Side-chain requirements of a nanobody against a Streptomyces PqqD family chaperone

A glutamine, polar and flexible between a tryptophan and a leucine, marked one strand of the site examined here, which also took in nearby helices and loops. The target was a lasso peptide biosynthesis PqqD family chaperone from Streptomyces, and the binder a 122-residue nanobody. All structures and outcomes were computed rather than measured.

Target sequence: MTPLMAEQVSVVETEYGMVLLDERTGEYWQLTPSASTIVARLRDGGGVEEAVVALTRAFDVNEETARRDTLALVERLVQLQVMTR

Starting nanobody: QVQLQESGGGLVQPGGSLRLSCAASGFIIFGVPMYWVRQAPGEGREWVSVISDIGGSTYYADSVKGRFTIARDNVKNTLYLLMDSLKSDDTAVYYCAARIPSLSTGDPEIHWGQGTQVTVSS

Residues were numbered sequentially along each chain, not by an antibody scheme. Each design was made from the running best and compared with it.

In silico, V32A+I100L+D107E greatly raised affinity over the starting nanobody, which could not be placed reliably on the target. In the new complex, Leu100 of CDR3 packed against target Gln30, Ala32 of CDR1 grazed target Thr32, and Glu107 of CDR3 made no lasting contact. The reshaped side chains may have let both loops settle beside the strand, but their contributions could not be separated. All three substitutions were carried forward.

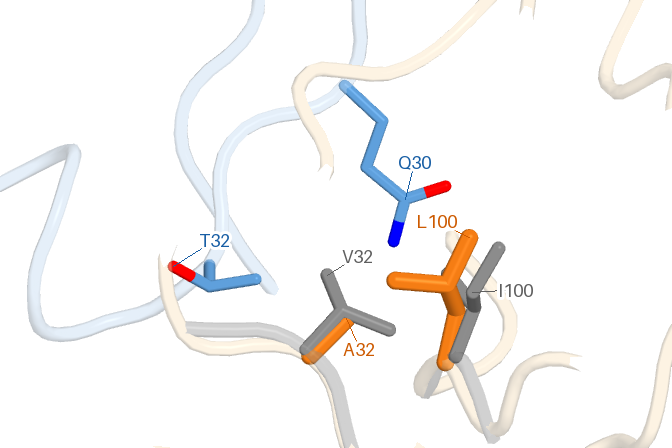
I100L and V32A beside target Gln30 and Thr32, with old side chains in gray, new ones in orange and target residues in blue. The close-ups each come from a single predicted structure, whose polar contacts are dashed; the text goes by what most predictions agree on, which may be fewer bonds.

F30V+I54S gave essentially no change in predicted binding. In CDR1, Phe30 had lain against target Ser34, Ala35, Ile38 and Asp69; valine kept the backbone hydrogen bond to Thr32 but packed against Asp69 and Leu73. In CDR2, Ile54 had covered the hydrophobic target residues Leu55, Phe59 and Val61, whereas serine only brushed Asp60, Val61, Thr65 and Asp69. The contacts did not explain why this lost packing cost so little. The running best was retained.

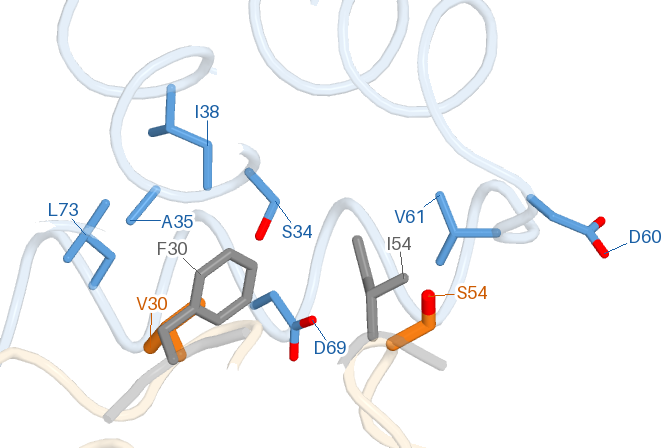
F30V and I54S with target Ser34, Ala35, Ile38, Asp60, Val61, Asp69 and Leu73.

Following F27R+G106I, the modelled complex showed severely impaired binding, and the pair was dropped. Phe27 of CDR1 had rested on target Gln30, and Gly106 of CDR3 had lightly touched Tyr16, but no reliable arrangement remained. Either exchanging an aromatic ring for a charge or adding bulk at a glycine could have been responsible.

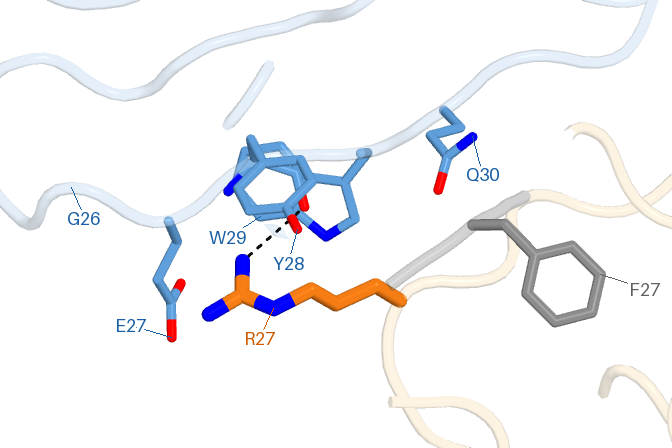
F27R beside target residues Gly26 to Gln30.

F30V+S104R+E109F was predicted to lower affinity and was not kept. Binder Val30 preserved the backbone bond to target Thr32 but none of the phenylalanine's packing. In CDR3, Arg104 grazed target Tyr16 as serine had, and position 109 stayed out of steady contact. Binder Ile28 and Ile54 gained packing against target Leu73 and Ser34, respectively, and framework Asn74 bonded to Asp69. These gains may have been too small to offset the loss at position 30.

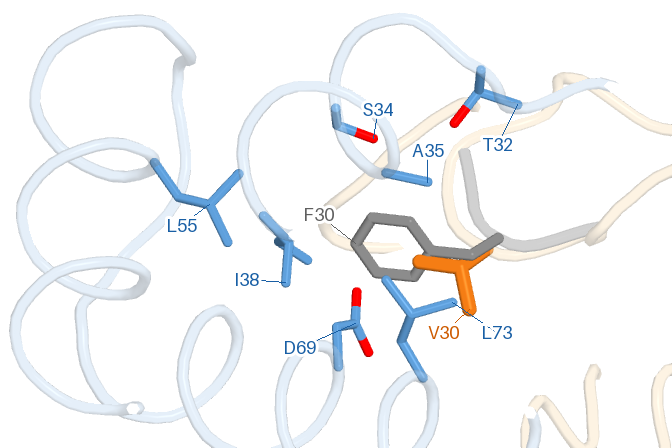
F30V among target Thr32, Ser34, Ala35, Ile38, Leu55, Asp69 and Leu73.

S102N+S104T+G106P, all in CDR3, produced a worse predicted binder. Asn102 and Thr104 skimmed target Tyr16 like the serines before them, while Pro106 packed against that ring more fully than glycine had, and binder Ile54 reached target Ser34. The added contacts did not account for the decline, although proline might have constrained the loop unfavorably. The running best stood.

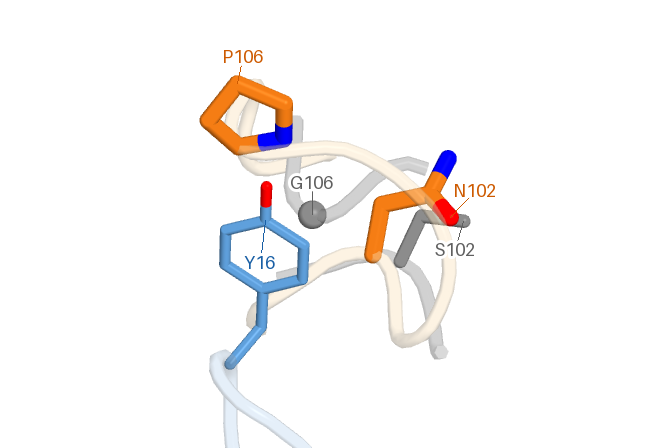
G106P and S102N near target Tyr16, with the old binder laid onto the new pose.

After G26W+L103I+T105L, computed binding deteriorated sharply, and the design was discarded. Gly26 of CDR1 had formed a backbone-to-backbone hydrogen bond with target Gln30. In CDR3, Leu103 had packed against target Val19 and Gln30, and Thr105 had brushed Tyr16. The variant had no dependable position on the target, so the damage could not be traced to any one substitution.

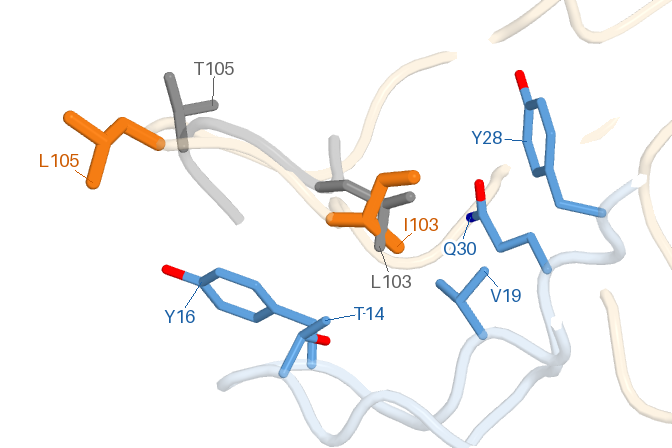
L103I and T105L with target Thr14, Tyr16, Val19, Tyr28 and Gln30.

In silico, R99E+S104R raised affinity, and both CDR3 substitutions entered the running best. Neither arginine nor glutamate at position 99 touched the target steadily, and Arg104 met target Tyr16 as faintly as serine had. Direct contacts therefore offered no explanation. Redistributed charge may have influenced the loop's shape, but neither substitution was tested alone.

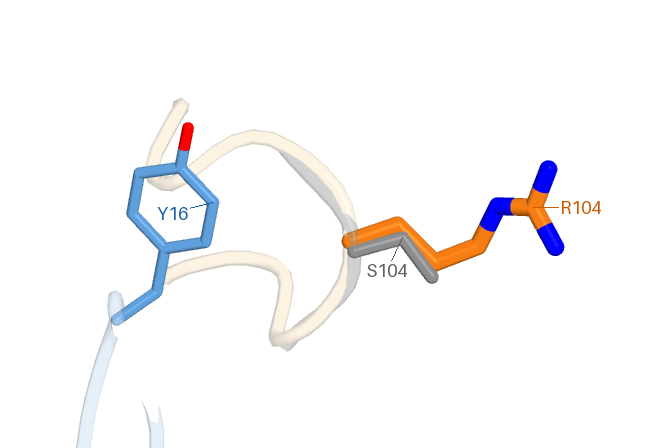
S104R beside target Tyr16.

G26F+L103W made a far worse predicted binder and was set aside. Binder Phe26 kept the backbone bond with target Gln30 and added packing against Tyr28. Leu103, however, had fitted against target Gly17, Val19 and Gln30, whereas tryptophan only grazed Thr14, Tyr16 and Gln30. Binder Leu100 also lost its hold on Gln30. In this combination, the larger rings appeared to unseat CDR3 from the strands.

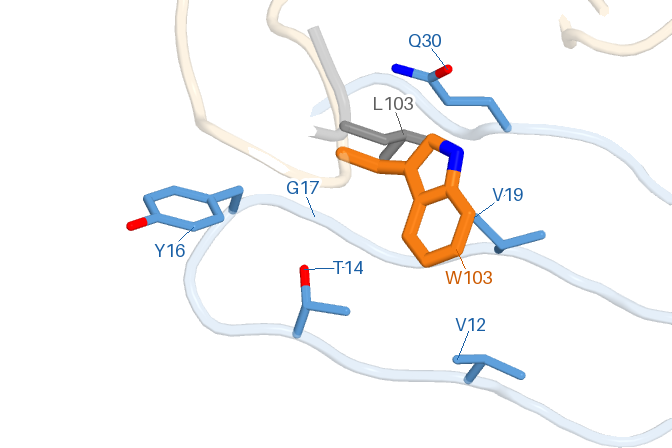
L103W with target Val12, Thr14, Tyr16, Gly17, Val19 and Gln30.

Following G26A+G31R in CDR1, the modelled complex showed greatly weakened binding, leaving the running best in place. Ala26 retained the backbone bond with target Gln30 and packed against Tyr28. Gly31 had lain lightly against target Thr32 and Ser34, and arginine now packed against and hydrogen-bonded to Ser34, while binder Ile54 lost target Val61. Making room for side chains at these glycines may have cost more than the new contacts returned.

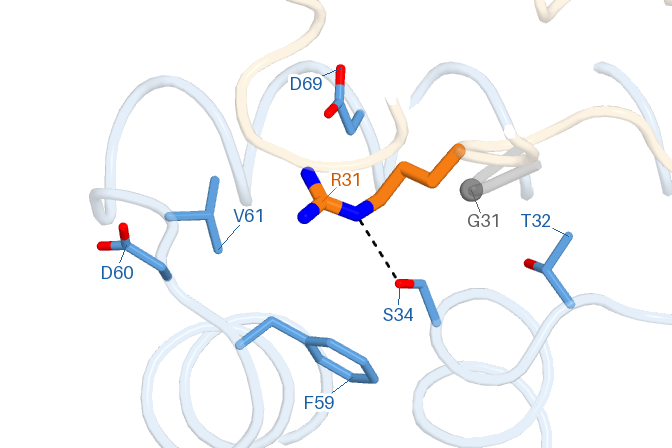
G31R with target Thr32, Ser34, Phe59, Asp60, Val61 and Asp69.

F30L alone was predicted to raise affinity and was carried forward. Like phenylalanine, leucine bonded through its backbone to target Thr32 and packed against Ser34, Ala35, Ile38 and Asp69. Binder Ile54 gained contact with target Ser34 and framework Asn74 bonded to Asp69, although binder Ile28 lost its packing against Trp29. The smaller hydrophobic side chain probably suited the same space between the helices while letting its neighbors settle more favorably.

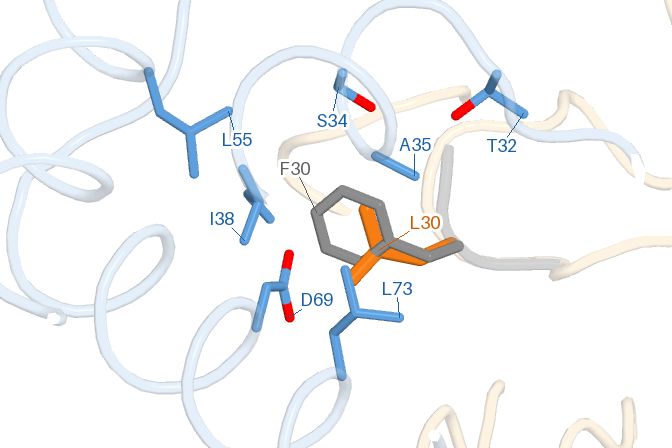
F30L among target Thr32, Ser34, Ala35, Ile38, Leu55, Asp69 and Leu73.

G31Q yielded a far worse binder in the calculations and was rejected. Although binder Gly31 had made only glancing contact with target Thr32 and Ser34, replacing it was enough to leave no credible docking arrangement. The position probably offered little room for a side chain, or required a backbone conformation that glycine adopts most easily.

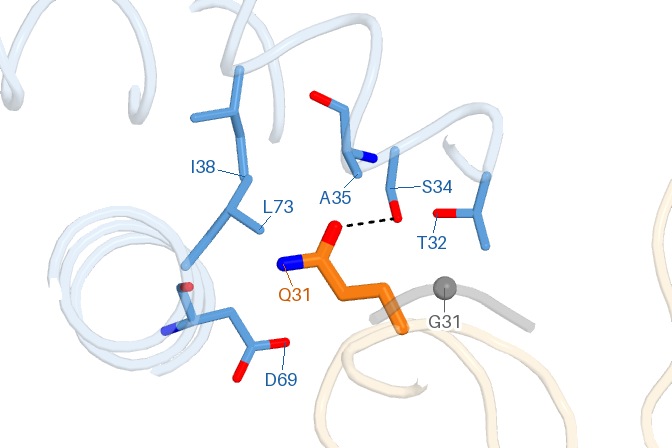
G31Q near target Thr32, Ser34, Ala35, Ile38, Asp69 and Leu73.

With L100G+R104P, predicted binding fell steeply, and neither substitution was kept. Gly100 lost the leucine's packing against target Gln30, and Pro104 brushed Thr14 instead of Tyr16. Elsewhere in CDR3, Pro101 traded its backbone bond to target Gln30 for packing, Leu103 moved from target Val19 to Tyr28, and Glu107 met Tyr16. The pattern suggested a loop that had slipped into a poorer position.

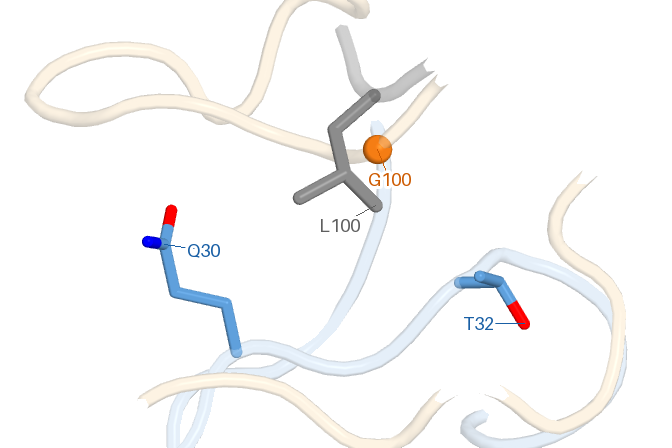
L100G beside target Gln30 and Thr32.

In silico, F27N+L30Q+G31K greatly lowered affinity, and the running best was unchanged. Binder Phe27 had covered target Gln30, Leu30 had sat against the helices, and Gly31 had skirted Thr32 and Ser34; the variant could not be docked with confidence. Polar replacements plausibly suited the packing positions poorly, but losing Gly31 might have sufficed.

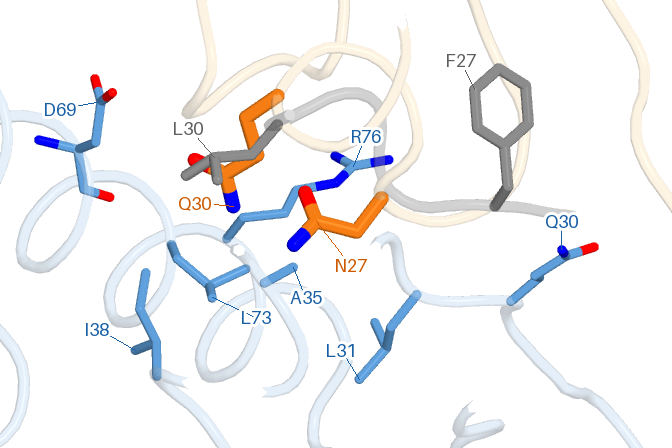
L30Q and F27N laid onto the earlier design's pose, near target Gln30, Leu31, Ala35, Ile38, Asp69, Leu73 and Arg76.

L30I gave a worse predicted binder and was not adopted. Isoleucine kept the backbone bond to target Thr32 but exchanged the packing against Ser34, Ala35, Ile38 and Asp69 for Leu73. Because the two side chains are isomers, shape was the likely cause. Branching next to the backbone may have prevented a reach toward target Ile38, which valine had also missed, although one valine design had suffered no penalty.

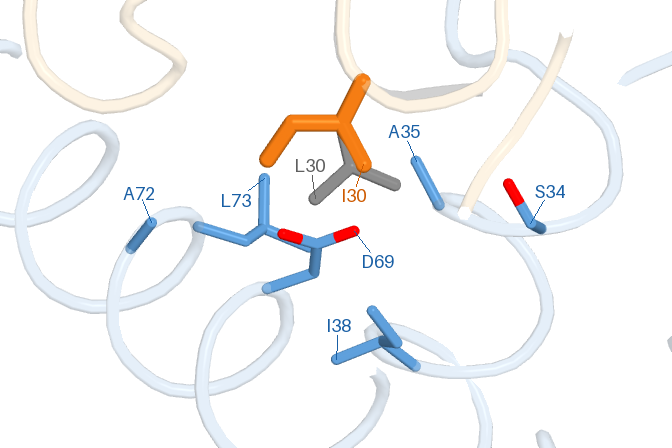
L30I with target Ser34, Ala35, Ile38, Asp69, Ala72 and Leu73.

Following I28L+G31S+G106V, modelled binding was severely impaired, and the design was dropped. Ile28 of CDR1 had paired its backbone with target Gln30 and packed against Leu31, while the two glycines had touched the target only lightly. No trustworthy complex emerged. The result agreed with a need for glycine at binder position 31, without excluding harm from the other substitutions.

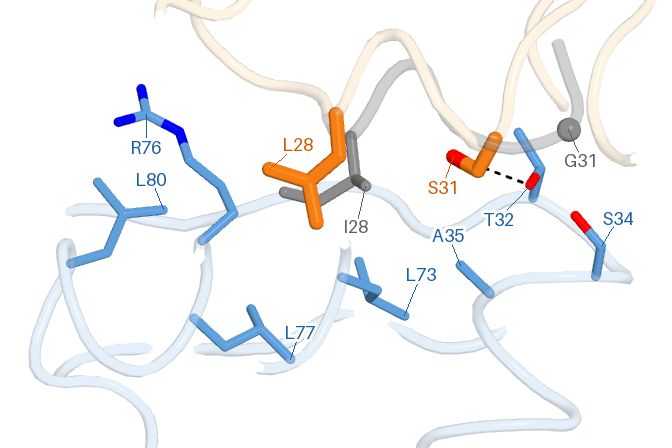
I28L and G31S with target Thr32, Ser34, Ala35, Leu73, Arg76, Leu77 and Leu80.

F27S+G31R+G55A was expected to lower affinity sharply and was not retained. It removed the ring that had lain on target Gln30 and added side chains at binder Gly31 and at Gly55 of CDR2, which had grazed target Val61 and Thr65. The nanobody's placement became uncertain. Replacing Gly31 was again a plausible cause, though not an isolated one.

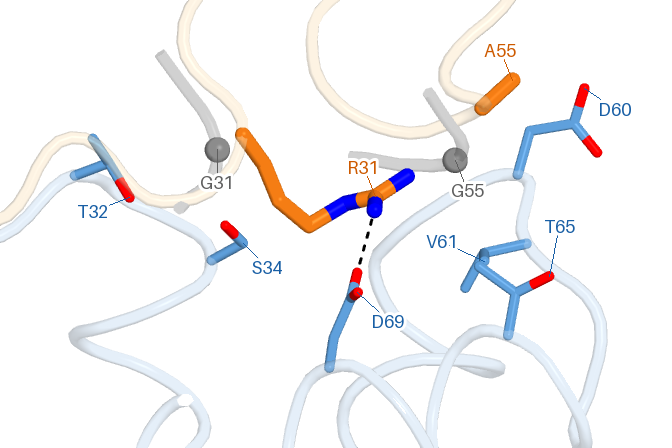
G31R and G55A near target Thr32, Ser34, Asp60, Val61, Thr65 and Asp69.

I28Q+L100W+L103W made a far worse predicted binder and was discarded. Binder Gln28 preserved the isoleucine's contacts and added target Leu73 and Leu77. Both tryptophans kept packing against target Gln30, with Trp100 adding a hydrogen bond to it and Trp103 still meeting Val19, but binder Pro101 lost its backbone bond to Gln30. That loss, or the cost of placing a polar amide among leucines, may have outweighed the gains.

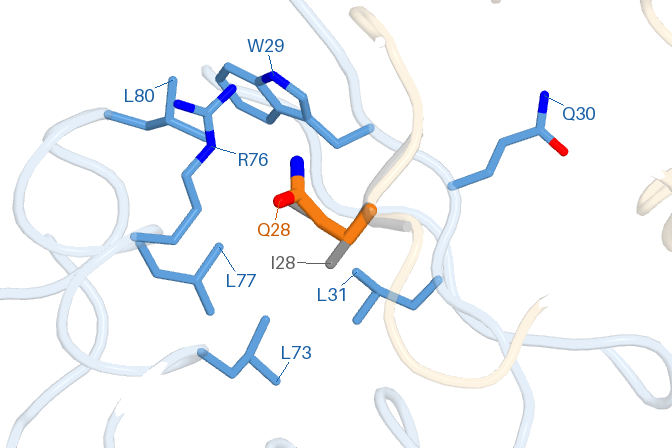
I28Q with target Trp29, Gln30, Leu31, Leu73, Arg76, Leu77 and Leu80.

The best design overall carried F30L+V32A+R99E+I100L+S104R+D107E. It had a confidently modelled interface and was predicted to bind far better than the starting nanobody.

Final sequence: QVQLQESGGGLVQPGGSLRLSCAASGFIILGAPMYWVRQAPGEGREWVSVISDIGGSTYYADSVKGRFTIARDNVKNTLYLLMDSLKSDDTAVYYCAAELPSLRTGEPEIHWGQGTQVTVSS

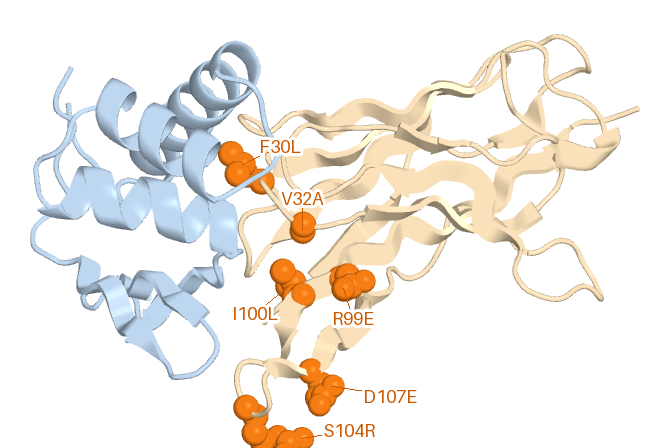
The whole final complex, with the target in pale blue, the binder in pale orange and side chains that differ from the start as orange spheres.

The predictions favored a binder that held target Gln30 between two loops. CDR1 supplied backbone hydrogen bonds from Gly26 and Ile28, an aromatic ring at position 27, and an aliphatic side chain at 28 against target Leu31. CDR3 supplied a backbone bond from Pro101 and leucines at 100 and 103, the latter also reaching target Val19. Against the helices, leucine was preferred to phenylalanine or isoleucine at binder position 30, with glycine beside it at 31; only these preferences rested on single substitutions. Binder Ile54 covered target Leu55, Phe59 and Val61, although serine was tolerated in one combination. Framework Asn74, Val75 and Asn77 completed the interface along target Asp69, Ala72, Glu75 and Arg76.

The predictions disfavored every design that replaced binder Gly31 and, with less certainty about the cause, those that altered positions 26, 27, 28, 103 or 106 or put glycine or tryptophan at 100. Extra contacts from larger residues were a poor guide to improvement. Medium-sized hydrophobic side chains, with the loop glycines and backbone hydrogen bonds left intact, fared best in the models.